Engineer: The target is a PspA/IM30 family protein from Rubrobacteraceae, possibly just one domain: MGTIRLRSFPGVARRAIGRLFGRRKKAPTPDMALISRAASAIREYASEHAALFERAERLREKADRLERAGIPSESAANRAERARMEVETGLLALRASFASSAGGSAGERAFDHEVERLYPTLGVPGQ

The starting binder is a nanobody, numbered sequentially along its chain: QVQLQESGGGLVQAGGSLRLSCAASGNISSFYLMGWYRQAPGKEREFVASILSDGRTIYADSVKGRFTISRDNAKNTVYLQMNSLKPEDTAVYYCAVIERGPSVFRGGYSYWGQGTQVTVSS

The two are predicted to dock like this:
Amino acid sequence: MGTIRLRSFPGVARRAIGRLFGRRKKAPTPDMALISRAASAIREYASEHAALFERAERLREKADRLERAGIPSESAANRAERARMEVETGLLALRASFASSAGGSAGERAFDHEVERLYPTLGVPGQ
Amino acid sequence: QVQLQESGGGLVQAGGSLRLSCAASGNISSFYLMGWYRQAPGKEREFVASILSDGRTIYADSVKGRFTISRDNAKNTVYLQMNSLKPEDTAVYYCAVIERGPSVFRGGYSYWGQGTQVTVSS
């Protein structure tokens, strides 16, 4: 089978196995130094590409206003999606560069954590 | 559900080339992006390259200039052309897709292939 689903198996085994002799029982969290560095990198990138981020936000807001007014527009939704993809494409490239110089997978987790915090509207849950 | 099948891996001398293919059972024009990830023994999976639904591409710094991602919508297939291969490129390469919807940074539906081995000998 060539497909790997990201949905994990039932979590009962994780809970039952709980690290009883582990000194730290917290769920894995990104290193706070990596989080700070990721936030700085993301903010610098966003400043350098402010027009891209502003356009994406304007188009998202326009599409949302039309939907709330009961007159949704497929054209407005498509433009907002394309602008969002441009922002996400740039952030994915930055993510790859950041992780390669900072922590590998831990760097990726820190980066994703900060994107979600700084730009909570990039991904619309449930869509 | 989407099925992904990688092919094209193998053993190659350093400096050589390979082309990986990832065939999808669904319409790839409906995906937000398709990409390649790799995992070397004892290391975590890392991003290699991706191609978005509008054709734009993203590469990890370690492969820029050497690897090229492309797609053929008619064949529902994504390709990774790997040139100037190095022993450090040795890994299992996975194809992955993200469907339109939630951002890649917040998780969403995604599908992974089962992987194809690339081994680069010195």

How does it sit?

Analyst: All structures and outcomes here are computed, so any statement about binding is a prediction from a modelled interface. The nanobody lies mainly along the target helix spanning E81 to A96. Its Y32, L52, R56 and I58 meet that helix, as does framework F47. In CDR3, R100 forms a salt bridge with target E81, and F105 nestles among target E88, L91, L92, R95, F111 and V115.

Engineer: What does S110L do, in the binder's CDR3?

Analyst: The serine has no steady contact with the target, yet the mutant is expected to be a weaker binder. It has no reliable pose, and the contacts don't explain why.

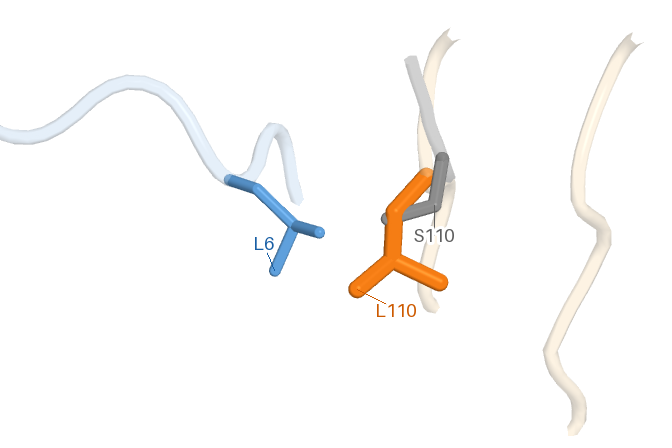
Binder S110L overlaid on the earlier pose near target L6, with the old side chain gray, the new one orange and target residues blue. Here and below, any dashes link polar atoms that lie close in one sampled model; the description keeps to bonds found in a majority of the models.

Engineer: And R106E, in the same loop?

Analyst: The arginine rests against target E116 and hydrogen-bonds to the backbone of target P120. With glutamate, we expect a weaker binder, and no dependable placement emerges. Glutamate cannot donate that hydrogen bond, and its negative charge would probably be unwelcome beside E116.

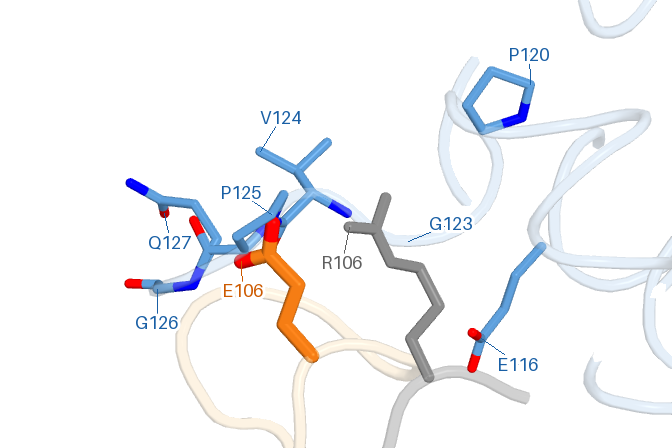
Binder R106E overlaid on the earlier pose, with target E116, P120 and G123 through Q127.

Engineer: What about L33E in CDR1?

Analyst: The leucine only grazes target L92. This mutant is expected to bind more weakly, and its position on the target is uncertain. A charge beside a hydrophobic patch may be costly, since it gives up water without gaining a partner.

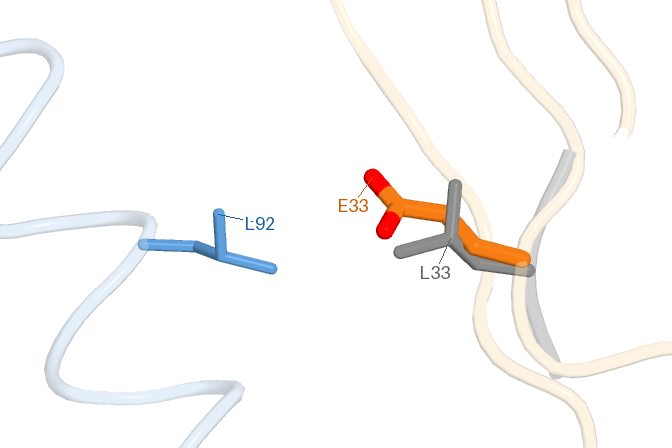
Binder L33E overlaid on the earlier pose beside target L92.

Engineer: How does its neighbor respond to Y32L?

Analyst: The tyrosine lies against target M85 and E88 and hydrogen-bonds to E88. Predicted binding is about the same, so the working design stays. Leucine just brushes M85, but the pose shifts, and binder P102 and S103 gain backbone hydrogen bonds with target V124 and G123. Those may offset the lost contacts.

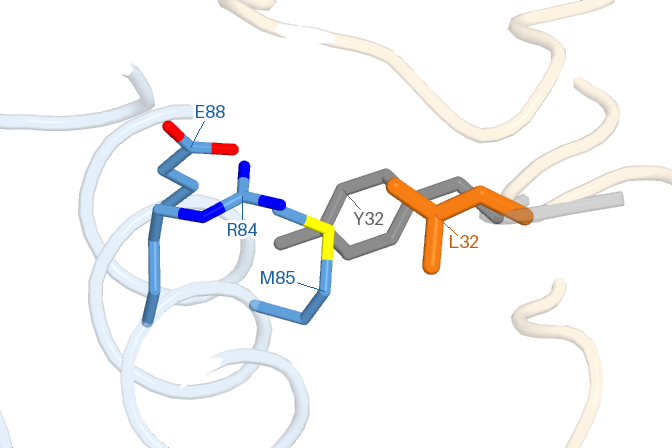
Binder Y32L with target R84, M85 and E88.

Engineer: Suppose it is Y32K instead.

Analyst: That replaces the same ring against M85 and E88, and a weaker binder is expected. There is no trustworthy pose. Lysine might seem a natural partner for E88, but target R84 is also close, and a flexible charged chain may fit poorly there.

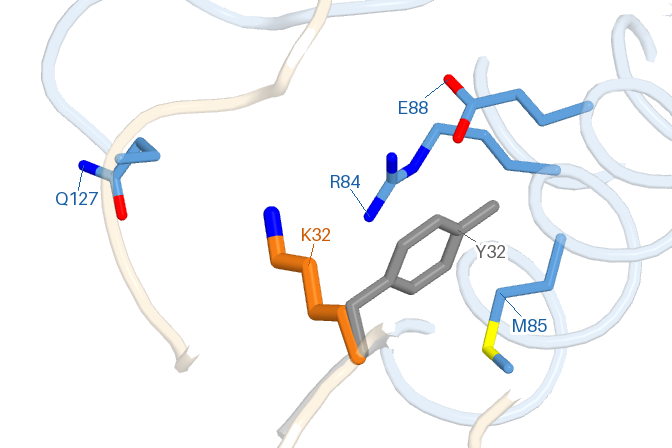
Binder Y32K overlaid on the earlier pose, with target R84, M85, E88 and Q127.

Engineer: Back in CDR3, what happens with G101Y?

Analyst: The glycine makes only glancing contact with target R84 and Q127. The mutant is expected to be a weaker binder, with no convincing placement. Perhaps the ring has no room, or the loop needs a backbone shape that glycine adopts more easily.

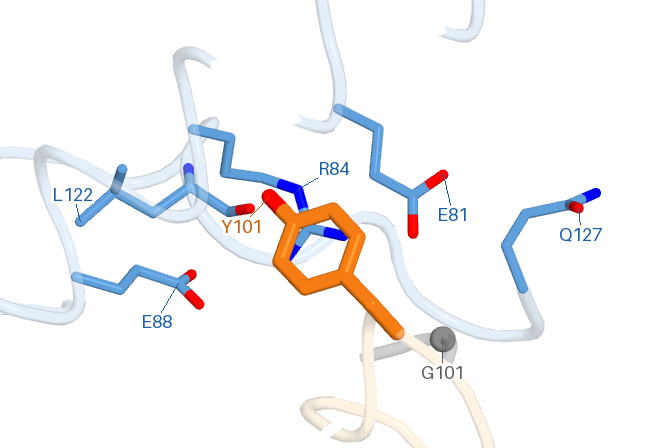
Binder G101Y overlaid on the earlier pose, with target E81, R84, E88, L122 and Q127.

Engineer: What about S110I?

Analyst: Again the serine being replaced has no lasting target contact. Isoleucine is also expected to give a weaker binder. The pose is unreliable, so no particular interaction can be blamed.

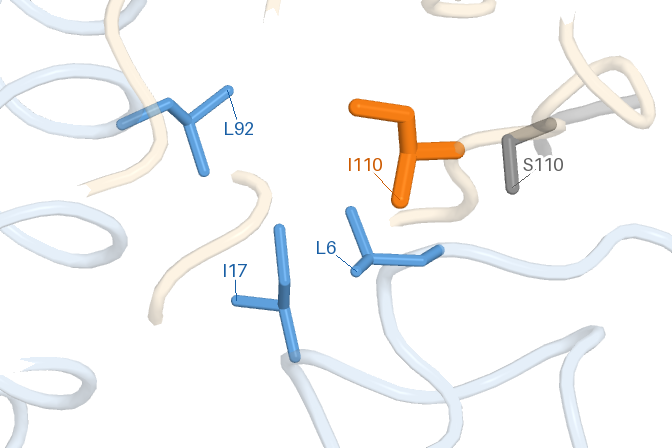
Binder S110I with target L6, I17 and L92.

Engineer: And an aromatic there, S110F?

Analyst: In place of that unengaged serine, phenylalanine makes for a weaker binder in the prediction, again without a settled pose. Leucine, isoleucine and phenylalanine are all larger and more hydrophobic than serine, so a small polar residue may help CDR3 hold its shape.

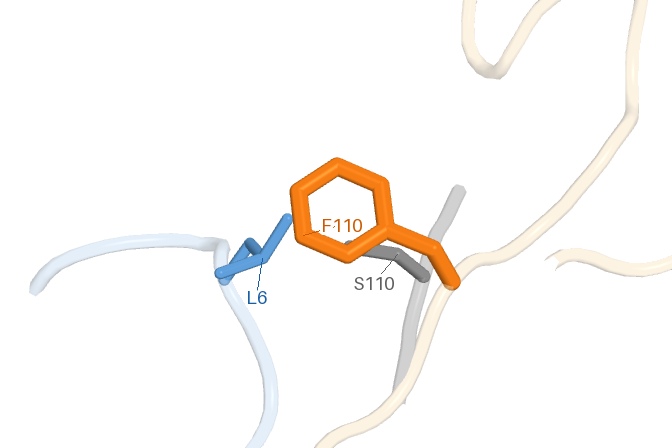
Binder S110F overlaid on the earlier pose near target L6.

Engineer: What does P102G do to that loop?

Analyst: The proline leans on Q127, the target's last residue. This mutant is expected to be a much stronger binder and becomes the working design. The pose shifts, and the G102 backbone hydrogen-bonds to target R84. Binder R56 gains packing on target T89, while binder Y32 and F105 lose theirs on E88. Proline restricts the backbone, so glycine plausibly lets the loop settle better against the helix.

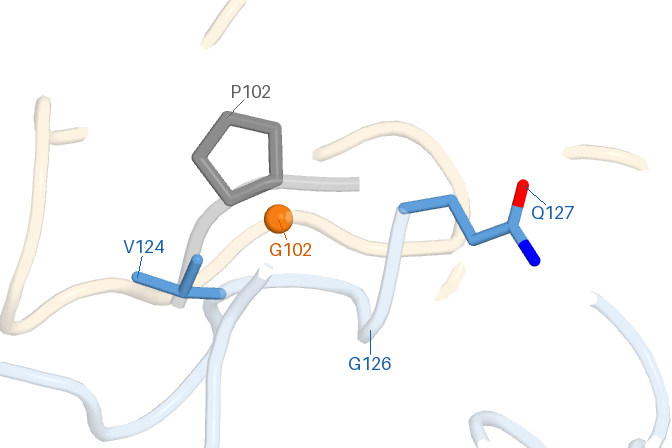
Binder P102G with target V124, G126 and Q127.

Engineer: With G102 in place, how does L52F fare in CDR2?

Analyst: The leucine now packs only on target T89. We expect a stronger binder, and the change is carried forward. Phenylalanine spreads across target M85, E88, T89 and L92, and binder Y32 gains contacts with target E81 and R84, though binder F105 loses target R95. The broad ring probably covers helix surface that leucine leaves unfilled.

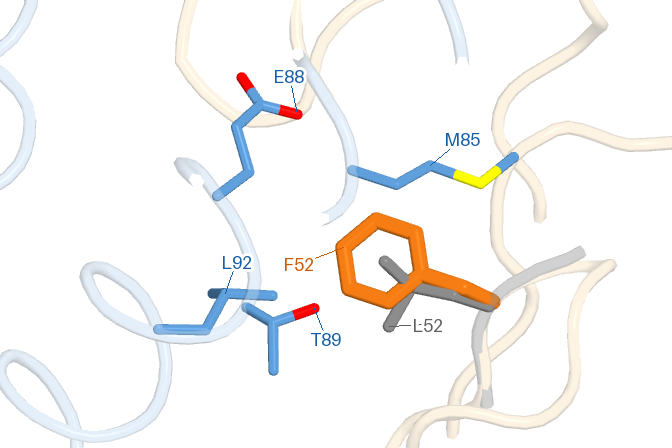
Binder L52F, with the old binder overlaid on the new pose, beside target M85, E88, T89 and L92.

Engineer: What about R56V, also in CDR2?

Analyst: The arginine lies against target E86 and T89 and forms a salt bridge with E86. A much weaker binder is expected. Valine hardly reaches target R82 and E86, the pose moves, and binder Y32 loses E81 and R84. New framework packing on target T89 and L92 apparently cannot replace an arginine whose length and charge anchor this edge.

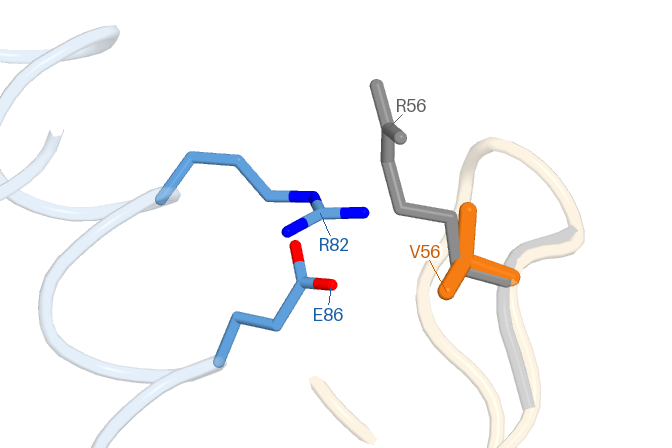
Binder R56V, with the old binder overlaid on the new pose, beside target R82 and E86.

Engineer: And V104F, in CDR3?

Analyst: The valine packs on target E88 and L92, and its backbone hydrogen-bonds to E88. The mutant is expected to be a stronger binder, so it joins G102 and F52 in the working design. In a shifted pose, F104 keeps the backbone bond and lies against target L92 and R95, while binder F105 regains R95. Some hydrogen bonds elsewhere disappear, but the rings' coverage of leucine and the long arginine side chain likely outweighs them.

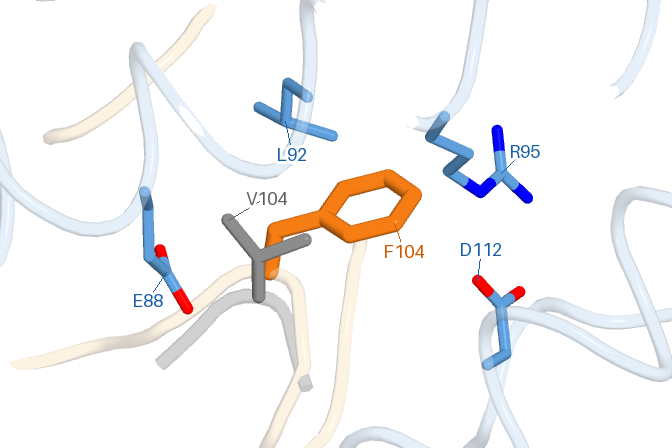
Binder V104F with target E88, L92, R95 and D112.

Engineer: What happens with Y32F in this design?

Analyst: By now the tyrosine touches target E81, R84, M85 and E88, with a hydrogen bond to E88. Removing its hydroxyl is expected to make a much weaker binder. The ring retains M85 and E88, but its hydrogen bond and other contacts go. The pose shifts, and binder F105 loses its backbone bond to E88. The hydroxyl seems to help hold this arrangement together.

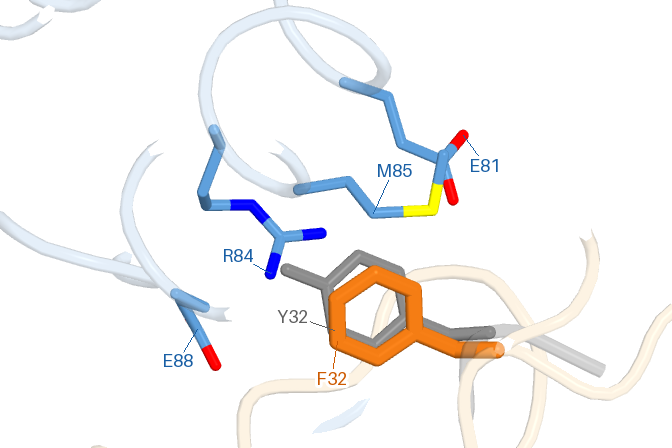
Binder Y32F with target E81, R84, M85 and E88.

Engineer: How about Y109Q, late in CDR3?

Analyst: This tyrosine has no consistent target contact. Even so, the mutant is expected to be a far weaker binder, and it finds no credible pose. Target contacts don't account for that, though the ring may support the loop from within.

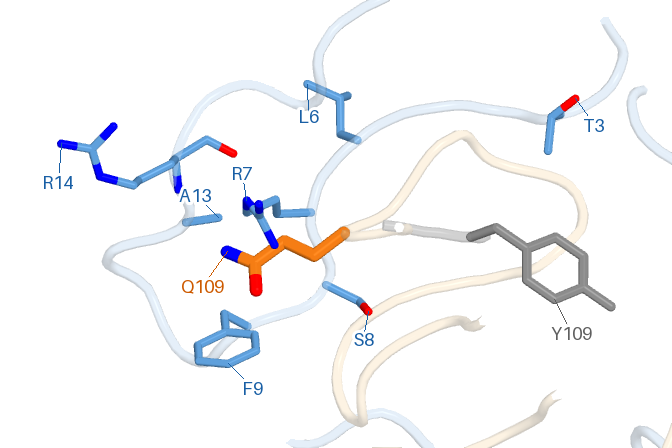
Binder Y109Q overlaid on the earlier pose, with target T3, L6, R7, S8, F9, A13 and R14.

Engineer: And Y32S, which also carries a hydroxyl?

Analyst: It replaces the tyrosine spanning target E81, R84, M85 and E88. Here the expectation is a much weaker binder. Serine scarcely touches M85, binder F52 and F105 lose contacts with E88, and the altered pose brings binder D54 near the like charge of target E86. This design appears to need both the ring's reach and its hydroxyl. Leucine is tolerated in the starting design, but with a different CDR3 and compensating backbone bonds.

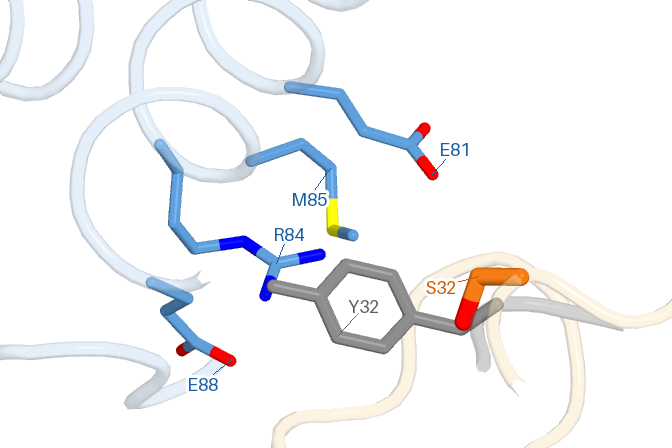
Binder Y32S with target E81, R84, M85 and E88.

Engineer: What does R100H do in CDR3?

Analyst: The arginine hydrogen-bonds to target N78 and forms a salt bridge with target E81. The mutant is expected to be about as strong a binder, leaving the working design unchanged. The pose shifts, and histidine packs on E81 and hydrogen-bonds to it. That suggests a polar partner can stand in for the salt bridge.

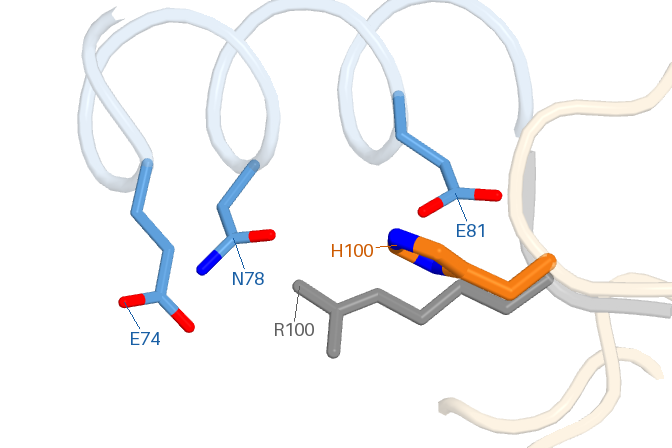
Binder R100H with target E74, N78 and E81.

Engineer: Which design comes out best overall?

Analyst: L52F/P102G/V104F, which is expected to be a much stronger binder than the start and has a confidently modelled interface: QVQLQESGGGLVQAGGSLRLSCAASGNISSFYLMGWYRQAPGKEREFVASIFSDGRTIYADSVKGRFTISRDNAKNTVYLQMNSLKPEDTAVYYCAVIERGGSFFRGGYSYWGQGTQVTVSS

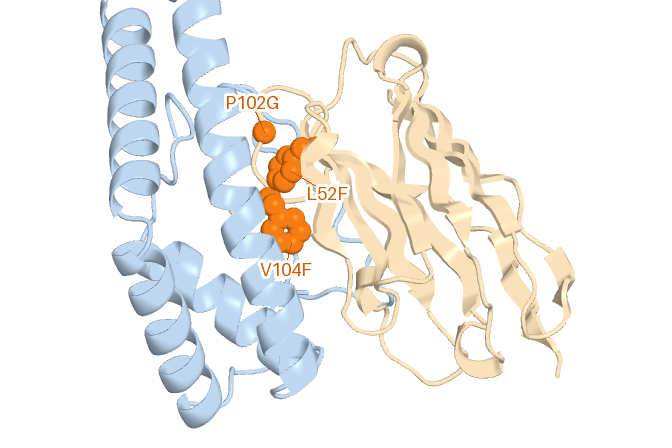
The final complex, with the target pale blue, the binder pale orange and side chains that differ from the start as orange spheres.

Engineer: So what does this target want from a binder?

Analyst: The predictions favor aromatic coverage of its helix, with polar anchors alongside. Binder F52 covers target M85, E88, T89 and L92, F104 covers L92 and R95, and F105 reaches across to F111, V115 and L122. Target E88 is a hydrogen-bonding hub, served by binder Y32, S103 and the backbones of F104 and F105.

They also favor glycine at binder positions 101 and 102, whose backbones bond to target E81 and R84. Arginine suits position 56, opposite target E86, and position 106, by the target's P120 backbone, while 100 accepts arginine or histidine against E81.

The changes they disfavor are glutamate at binder 33 or 106, lysine at 32, tyrosine at 101, valine at 56 and large hydrophobic residues at 110. In the final arrangement they favor keeping tyrosine at both 32 and 109, even though Y109 makes no steady contact with the target.